# Point mutants of a minibinder against an HxlR family transcriptional regulator

The target was an HxlR family transcriptional regulator from Enterobacterales.

Target sequence: MKKSDWIRCDVMAKGCPSRTVLQHLSSKWGSLIVVALLSETHRFSSLKRKIDGISEKILSQNLQLLECDGMVIRHSFNEIPPHVEYSLTTLGKDVAIKLQELIFIIESSQEFVLNKK

Starting binder sequence: DSAYEAYFQRLKYLMKKYGLMDLLKNAKTDEDLFFALLDVFDELGKKPGRKEFADAMSDMLTEYPEAFVREFKKFLRREGLMN

Co-folded model of the target and the binder:
Amino acid sequence: MKKSDWIRCDVMAKGCPSRTVLQHLSSKWGSLIVVALLSETHRFSSLKRKIDGISEKILSQNLQLLECDGMVIRHSFNEIPPHVEYSLTTLGKDVAIKLQELIFIIESSQEFVLNKK
Amino acid sequence: DSAYEAYFQRLKYLMKKYGLMDLLKNAKTDEDLFFALLDVFDELGKKPGRKEFADAMSDMLTEYPEAFVREFKKFLRREGLMN
Repeated sequence: MKKSDWIRCDVMAKGCPSRTVLQHLSSKWGSLIVVALLSETHRFSSLKRKIDGISEKILSQNLQLLECDGMVIRHSFNEIPPHVEYSLTTLGKDVAIKLQELIFIIESSQEFVLNKK
Repeated sequence: DSAYEAYFQRLKYLMKKYGLMDLLKNAKTDEDLFFALLDVFDELGKKPGRKEFADAMSDMLTEYPEAFVREFKKFLRREGLMN
């Protein structure tokens, strides 16, 4: 920070790089992908099966974005037949935990509303 | 031939059976073909009894995308489905 005392970017600013990463993580599919990877590693096909409704194309695109953002690791075992697994980085795990907590709040509220208490 | 040969013959048969060949028609680059193939596998996985094959193809494509696409293009040219 040469002429600025700010260490972190302001996500409320249009040009903040954190906005792009936040968009990827807060998207419908991005949030579900990192939460799905929190519990275990997945192959591409098993991850698709875990996330009901996601297309192959959208899954591939989101995995590429999340890998580029430093949230996801793509590990190739170089086996025959081919074997690739996806997992979370340390940062990805921290983010996924917070997203899982958010999902829990939402699900708990929906369950209460459905029971008409 | 290649390790992919039996898989590509089955894929060709299934794409024709379910009318999925048109999903490839606009693919001009290797990247276009990669994503078009993912669209094919997504549609194929929706067909009765085809999910396991579609999953295997998706895993193969995403593991070695350059080799898969290169060999599939060779296959299509040999079969007269691509210039």

All structures and mutational effects were inferred from computational predictions of the interface, not measured.

## T62F

T62F, in helix 4 of the binder, lowered computed binding relative to the starting design, which served as the first reference. The mutation replaced a small polar side chain with an aromatic ring. Neither sequence could be placed reliably on the target, so no contact could be blamed.

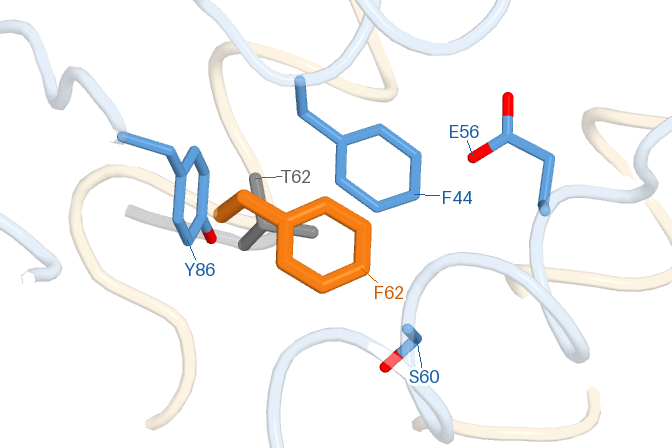
T62F is shown with the old side chain in gray, the new one in orange, and target residues F44, E56, S60 and Y86 in blue. Dashes in these pictures mark polar contacts in a single prediction; the text follows the consensus of the predictions, so the two can differ.

## L38F

The helix 3 mutant L38F was predicted to bind worse than the reference. The side chain stayed hydrophobic but became larger and flatter. The binding mode remained uncertain, and L38 was kept.

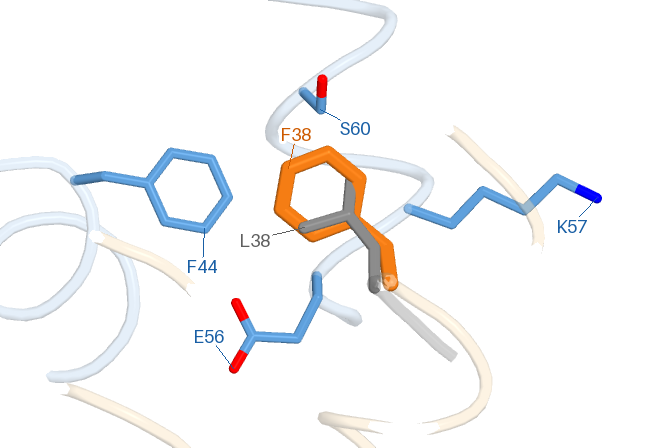
L38F is shown with target residues F44, E56, K57 and S60.

## E63L

With E63L, in helix 4, the modelled interface deteriorated. Exchanging the carboxylate for a branched hydrocarbon did not produce a well-defined complex, leaving no dependable contacts to interpret.

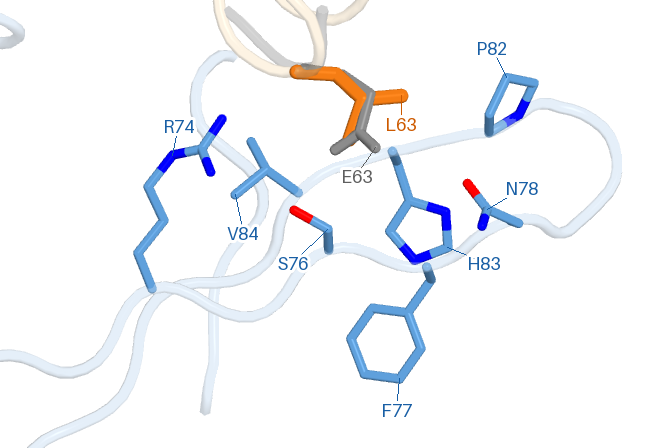
E63L is shown with target residues R74, S76, F77, N78, P82, H83 and V84.

## S58R

Computed binding went down with S58R. This mutation put a long, positively charged side chain in place of a small hydroxyl-bearing one in helix 4, and the binder's position on the target stayed unresolved.

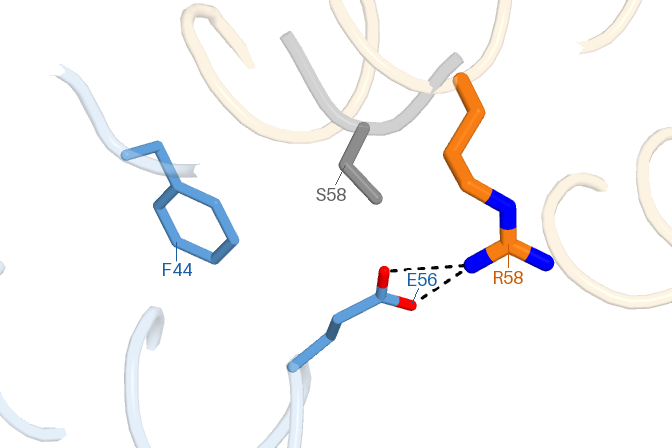
S58R is shown with target residues F44 and E56.

## S58K

S58K was also predicted to bind worse than the reference. Neither long cation improved on serine, but without a reliable structure the effects of size and charge could not be separated.

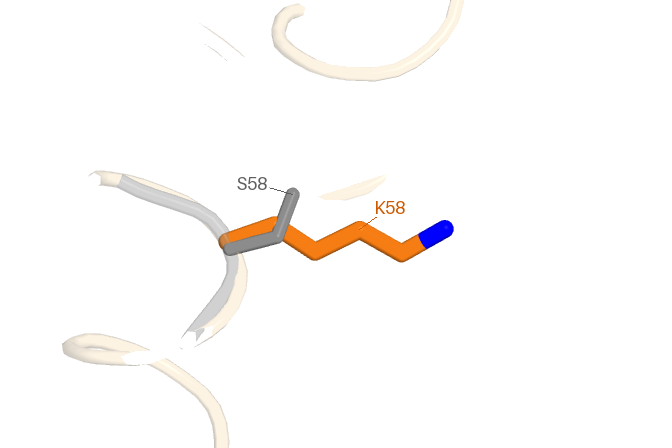
S58K is shown with the old binder laid onto the new pose and no target residue close enough to draw.

## F41H

F41H, in helix 3, reduced computed binding. Histidine is smaller and more polar than phenylalanine, but the complex was too uncertain to show why that mattered. The starting design remained the reference.

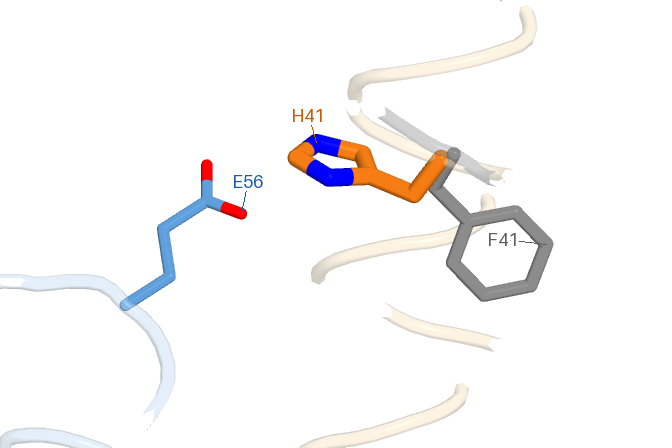
F41H is shown with target residue E56, the old binder being laid onto the new pose.

## K51R

The modelled interface improved with K51R, in helix 4. The binder now took up a defined position, in which its R51 lay against target R49 despite their shared positive charge. Flat guanidinium groups can stack against each other in a way that the amine of lysine cannot, which may have offset the repulsion. This mutant became the reference.

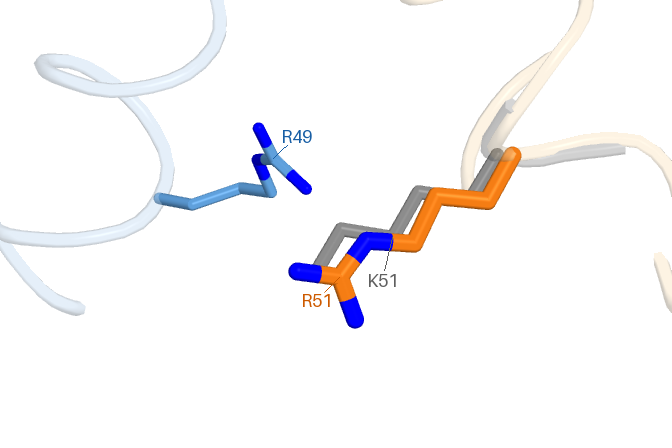
K51R is shown with target residue R49.

## E63A

Adding E63A raised computed binding sharply. In the reference, binder E63 formed a salt bridge with target R43, rested against target H83 and V84, and hydrogen-bonded to the backbone of that valine. Its own backbone was hydrogen-bonded to target R74.

A63 gave up the salt bridge and the hydrogen bond to target V84 but retained the other contacts, adding a backbone hydrogen bond to target S76 and packing against target P82. Nearby, binder M60 gained contact with target P81 and P82, while the packing of binder D59 shifted from target R43 to H83. The small methyl group probably let helix 4 settle closer to this proline-containing loop. That reading was compatible with the decline seen for the bulkier leucine, although E63L was tested without K51R. E63A was carried forward.

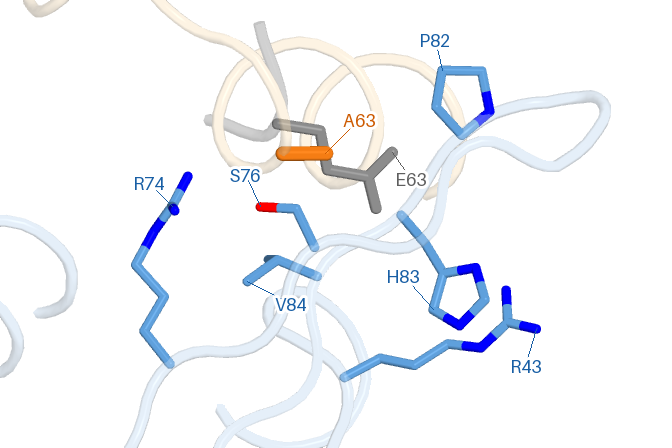
E63A is shown with target residues R43, R74, S76, P82, H83 and V84.

## F34L

The F34L mutant, altered in helix 3, was predicted to bind worse than the reference. Binder F34 had touched target S60, whereas L34 made no consistent contact with the target, and binder L38 also lost its packing against target F44. The shorter side chain apparently could not support this part of the interface, and F34 was retained.

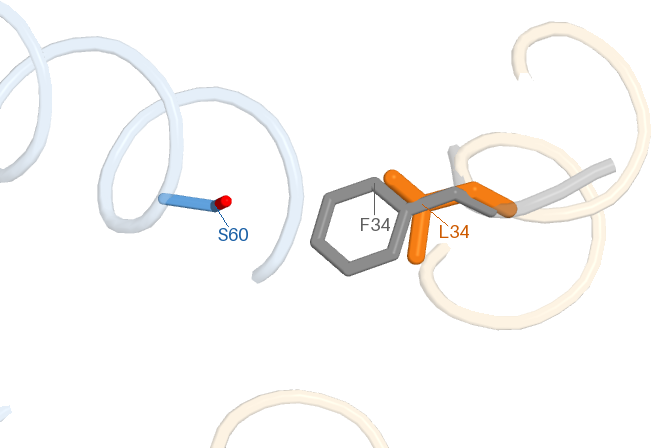
F34L is shown with target residue S60.

## D55E

D55E, in helix 4, left computed binding essentially unchanged. Both acids packed against target S45 and formed a salt bridge with target R49. Glutamate avoided the close approach of binder D55 to the negatively charged target E56, but this brought no evident benefit, and the reference kept D55.

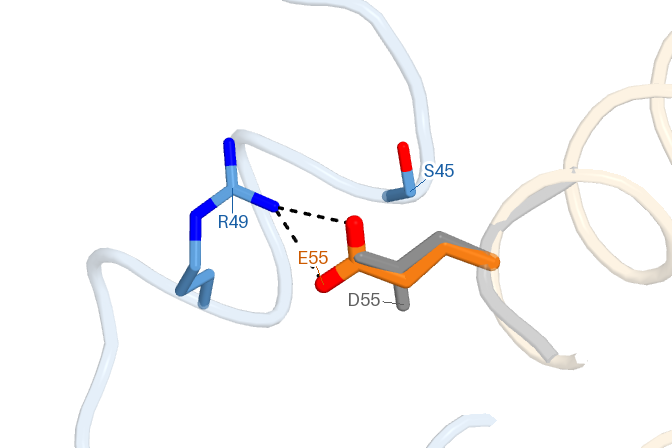
D55E is shown with target residues S45 and R49.

## T62M

Computed binding went up with T62M. Binder T62 had packed against target F44 and made a backbone hydrogen bond to target R74. M62 preserved both interactions and also reached target S60, suggesting that a long, flexible side chain better filled the space between the target helices bearing F44 and S60.

Elsewhere, binder Y7 gained contact with target P81, and binder D59 regained its packing against target R43. Binder F34 and L38 lost their contacts with target S60 and F44, respectively, so methionine appeared to take over that surface from helix 3. The reference now carried K51R, E63A and T62M.

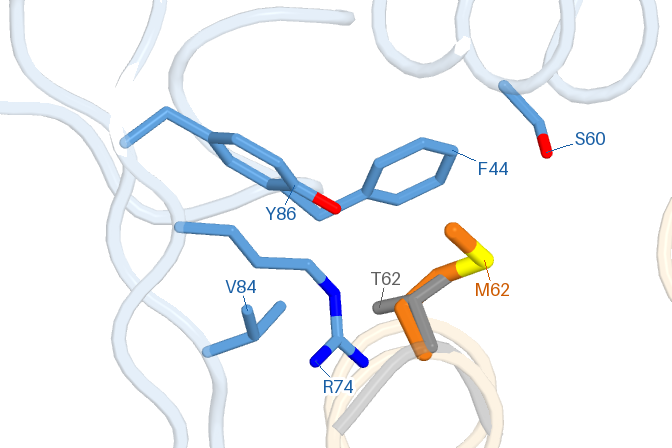
T62M is shown with target residues F44, S60, R74, V84 and Y86.

## M62A

The modelled interface deteriorated markedly with M62A. Alanine still touched target F44 and kept the backbone hydrogen bond to target R74, but no longer reached target S60. The salt bridge between binder D59 and target R43 also disappeared. Packing gained between binder A63 and target V84 did not compensate, probably because a methyl group left too much of the methionine site empty.

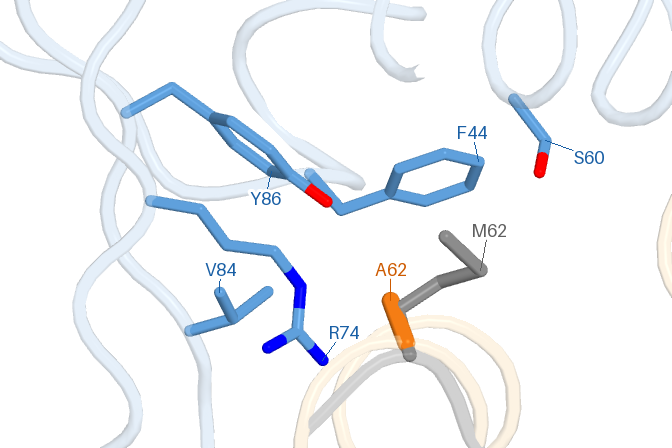
M62A is shown with target residues F44, S60, R74, V84 and Y86.

## M62F

M62F was predicted to bind far worse than the reference. Like methionine, phenylalanine contacted target F44 and S60 and made the backbone hydrogen bond to target R74. The differences lay elsewhere: binder F35 lost contact with target Q61, and binder D59 lost its salt bridge with target R43, although binder D55 was no longer close to the like charge of target E56. The rigid ring may have fitted only by displacing neighboring parts of the interface. Phenylalanine had also been unfavorable here in the starting design.

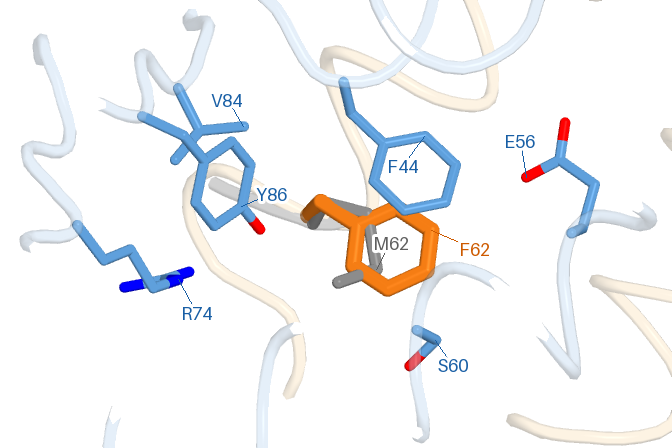
M62F is shown with target residues F44, E56, S60, R74, V84 and Y86.

## D59M

Computed binding fell steeply with D59M, in helix 4. In the reference, binder D59 sat against target R43, S45 and H83, forming a salt bridge with the arginine and hydrogen bonds to both the side chain and backbone of the serine. Methionine has no carboxylate to reproduce this polar network, which likely explained why the mutant no longer had a well-defined position on the target.

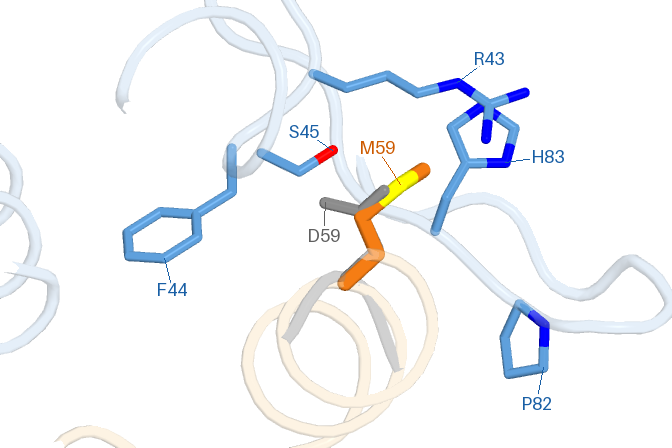
The D59M mutant is laid onto the earlier design's pose, with target residues R43, F44, S45, P82 and H83.

## M62G

M62G caused a large drop in computed binding. Without a side chain, the position lost its packing against target F44 and S60 and kept only the backbone hydrogen bond to target R74. Binder F34 returned to target S60, and binder A63 gained contact with target V84, but neither made up the deficit. Because the salt bridge of binder D59 survived in this mutant, the result suggested that methionine's packing mattered in itself. M62 was retained.

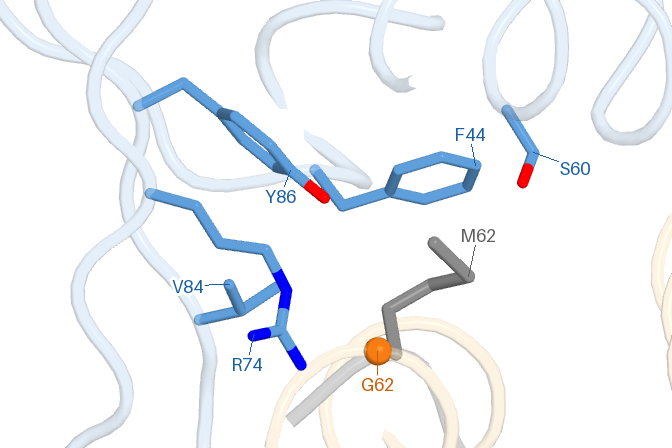
M62G is shown with target residues F44, S60, R74, V84 and Y86.

## D59V

With D59V, the modelled interface deteriorated severely, and the binder could no longer be placed reliably. Valine is close to aspartate in size but cannot pair with target R43 or accept side-chain hydrogen bonds from target S45. Its branching is also less suited to a helix. The similar outcomes for valine and methionine pointed to loss of the carboxylate as the common cause.

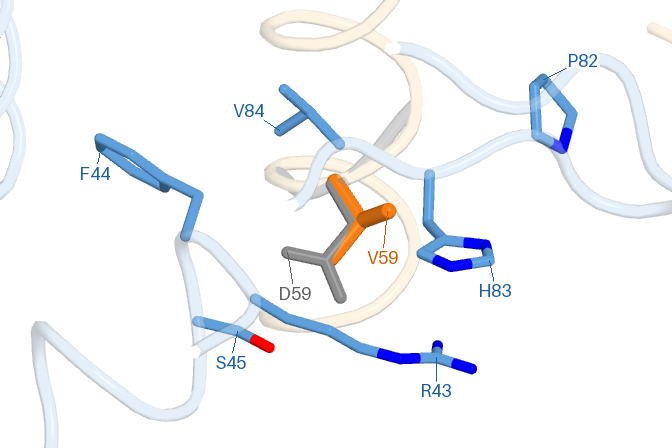
The D59V mutant is laid onto the earlier design's pose, with target residues R43, F44, S45, P82, H83 and V84.

## F35Y

The helix 3 mutant F35Y was predicted to bind about as well as the reference. Either ring lay against target K57 and Q61, and the added hydroxyl made no new contact. The shared aromatic surface seemed sufficient for this packing, and F35 was kept.

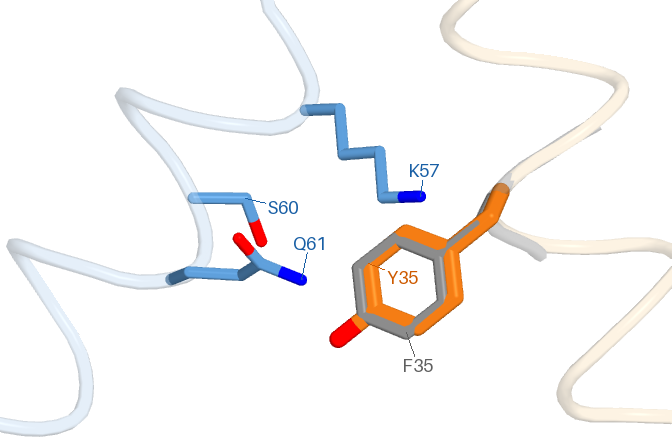
F35Y is shown with target residues K57, S60 and Q61.

## D55E in the T62M background

Made in the reference containing M62, D55E had no appreciable effect on computed binding. As before, E55 maintained the packing against target S45 and the salt bridge with target R49 while avoiding target E56. The position appeared to tolerate either length of acidic side chain, and the mutation was not carried forward.

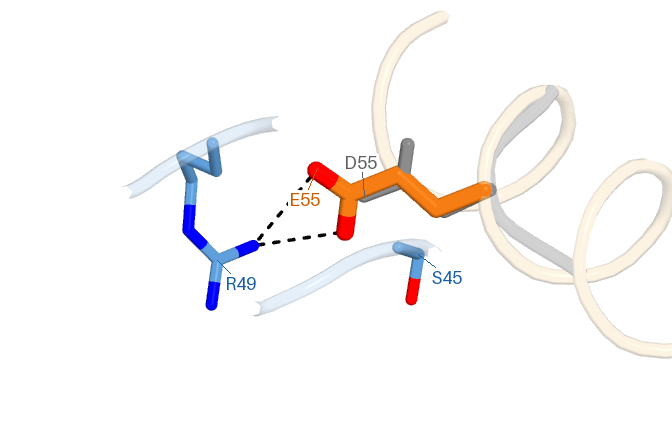
D55E is shown alongside target residues S45 and R49.

## K51R, T62M and E63A combined

The best design overall carried K51R, T62M and E63A. It was predicted to bind far better than the starting design, and its interface was modelled with confidence.

Final binder sequence: DSAYEAYFQRLKYLMKKYGLMDLLKNAKTDEDLFFALLDVFDELGKKPGRREFADAMSDMLMAYPEAFVREFKKFLRREGLMN

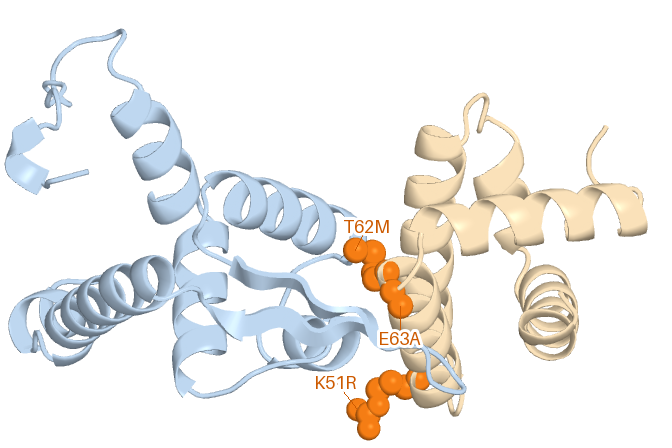
The whole final complex is shown with the target in pale blue, the binder in pale orange, and the side chains that differ from the start as orange spheres.

## What the predictions favored against this target

Binder helix 4 carried most of the modelled interface. The predictions favored aspartate at position 59 to engage target R43 and S45, a long, flexible methionine at 62 to span target F44 and S60, and a small alanine at 63, beside target P82 and H83, with its backbone bonded to target R74 and S76. Near target R49, arginine was preferred to lysine at binder position 51, and either acid served at 55.

On helix 3, phenylalanine or tyrosine at position 35 covered target K57 and Q61. Other contacts in the final model were not probed by mutation: binder D42 formed a salt bridge with target K48, binder Y7 and M60 met the loop around target P81, and binder Y64 lay against target S76, F77, N78 and P82.

The predictions argued most strongly against hydrophobic replacements for binder D59, very small residues or a rigid ring at 62, and glutamate at 63 despite its salt bridge. Leucine at 34 was unfavorable in the T62 background. L38F, F41H, S58R, S58K and E63L were also disfavored, although only in a starting design whose binding mode was uncertain.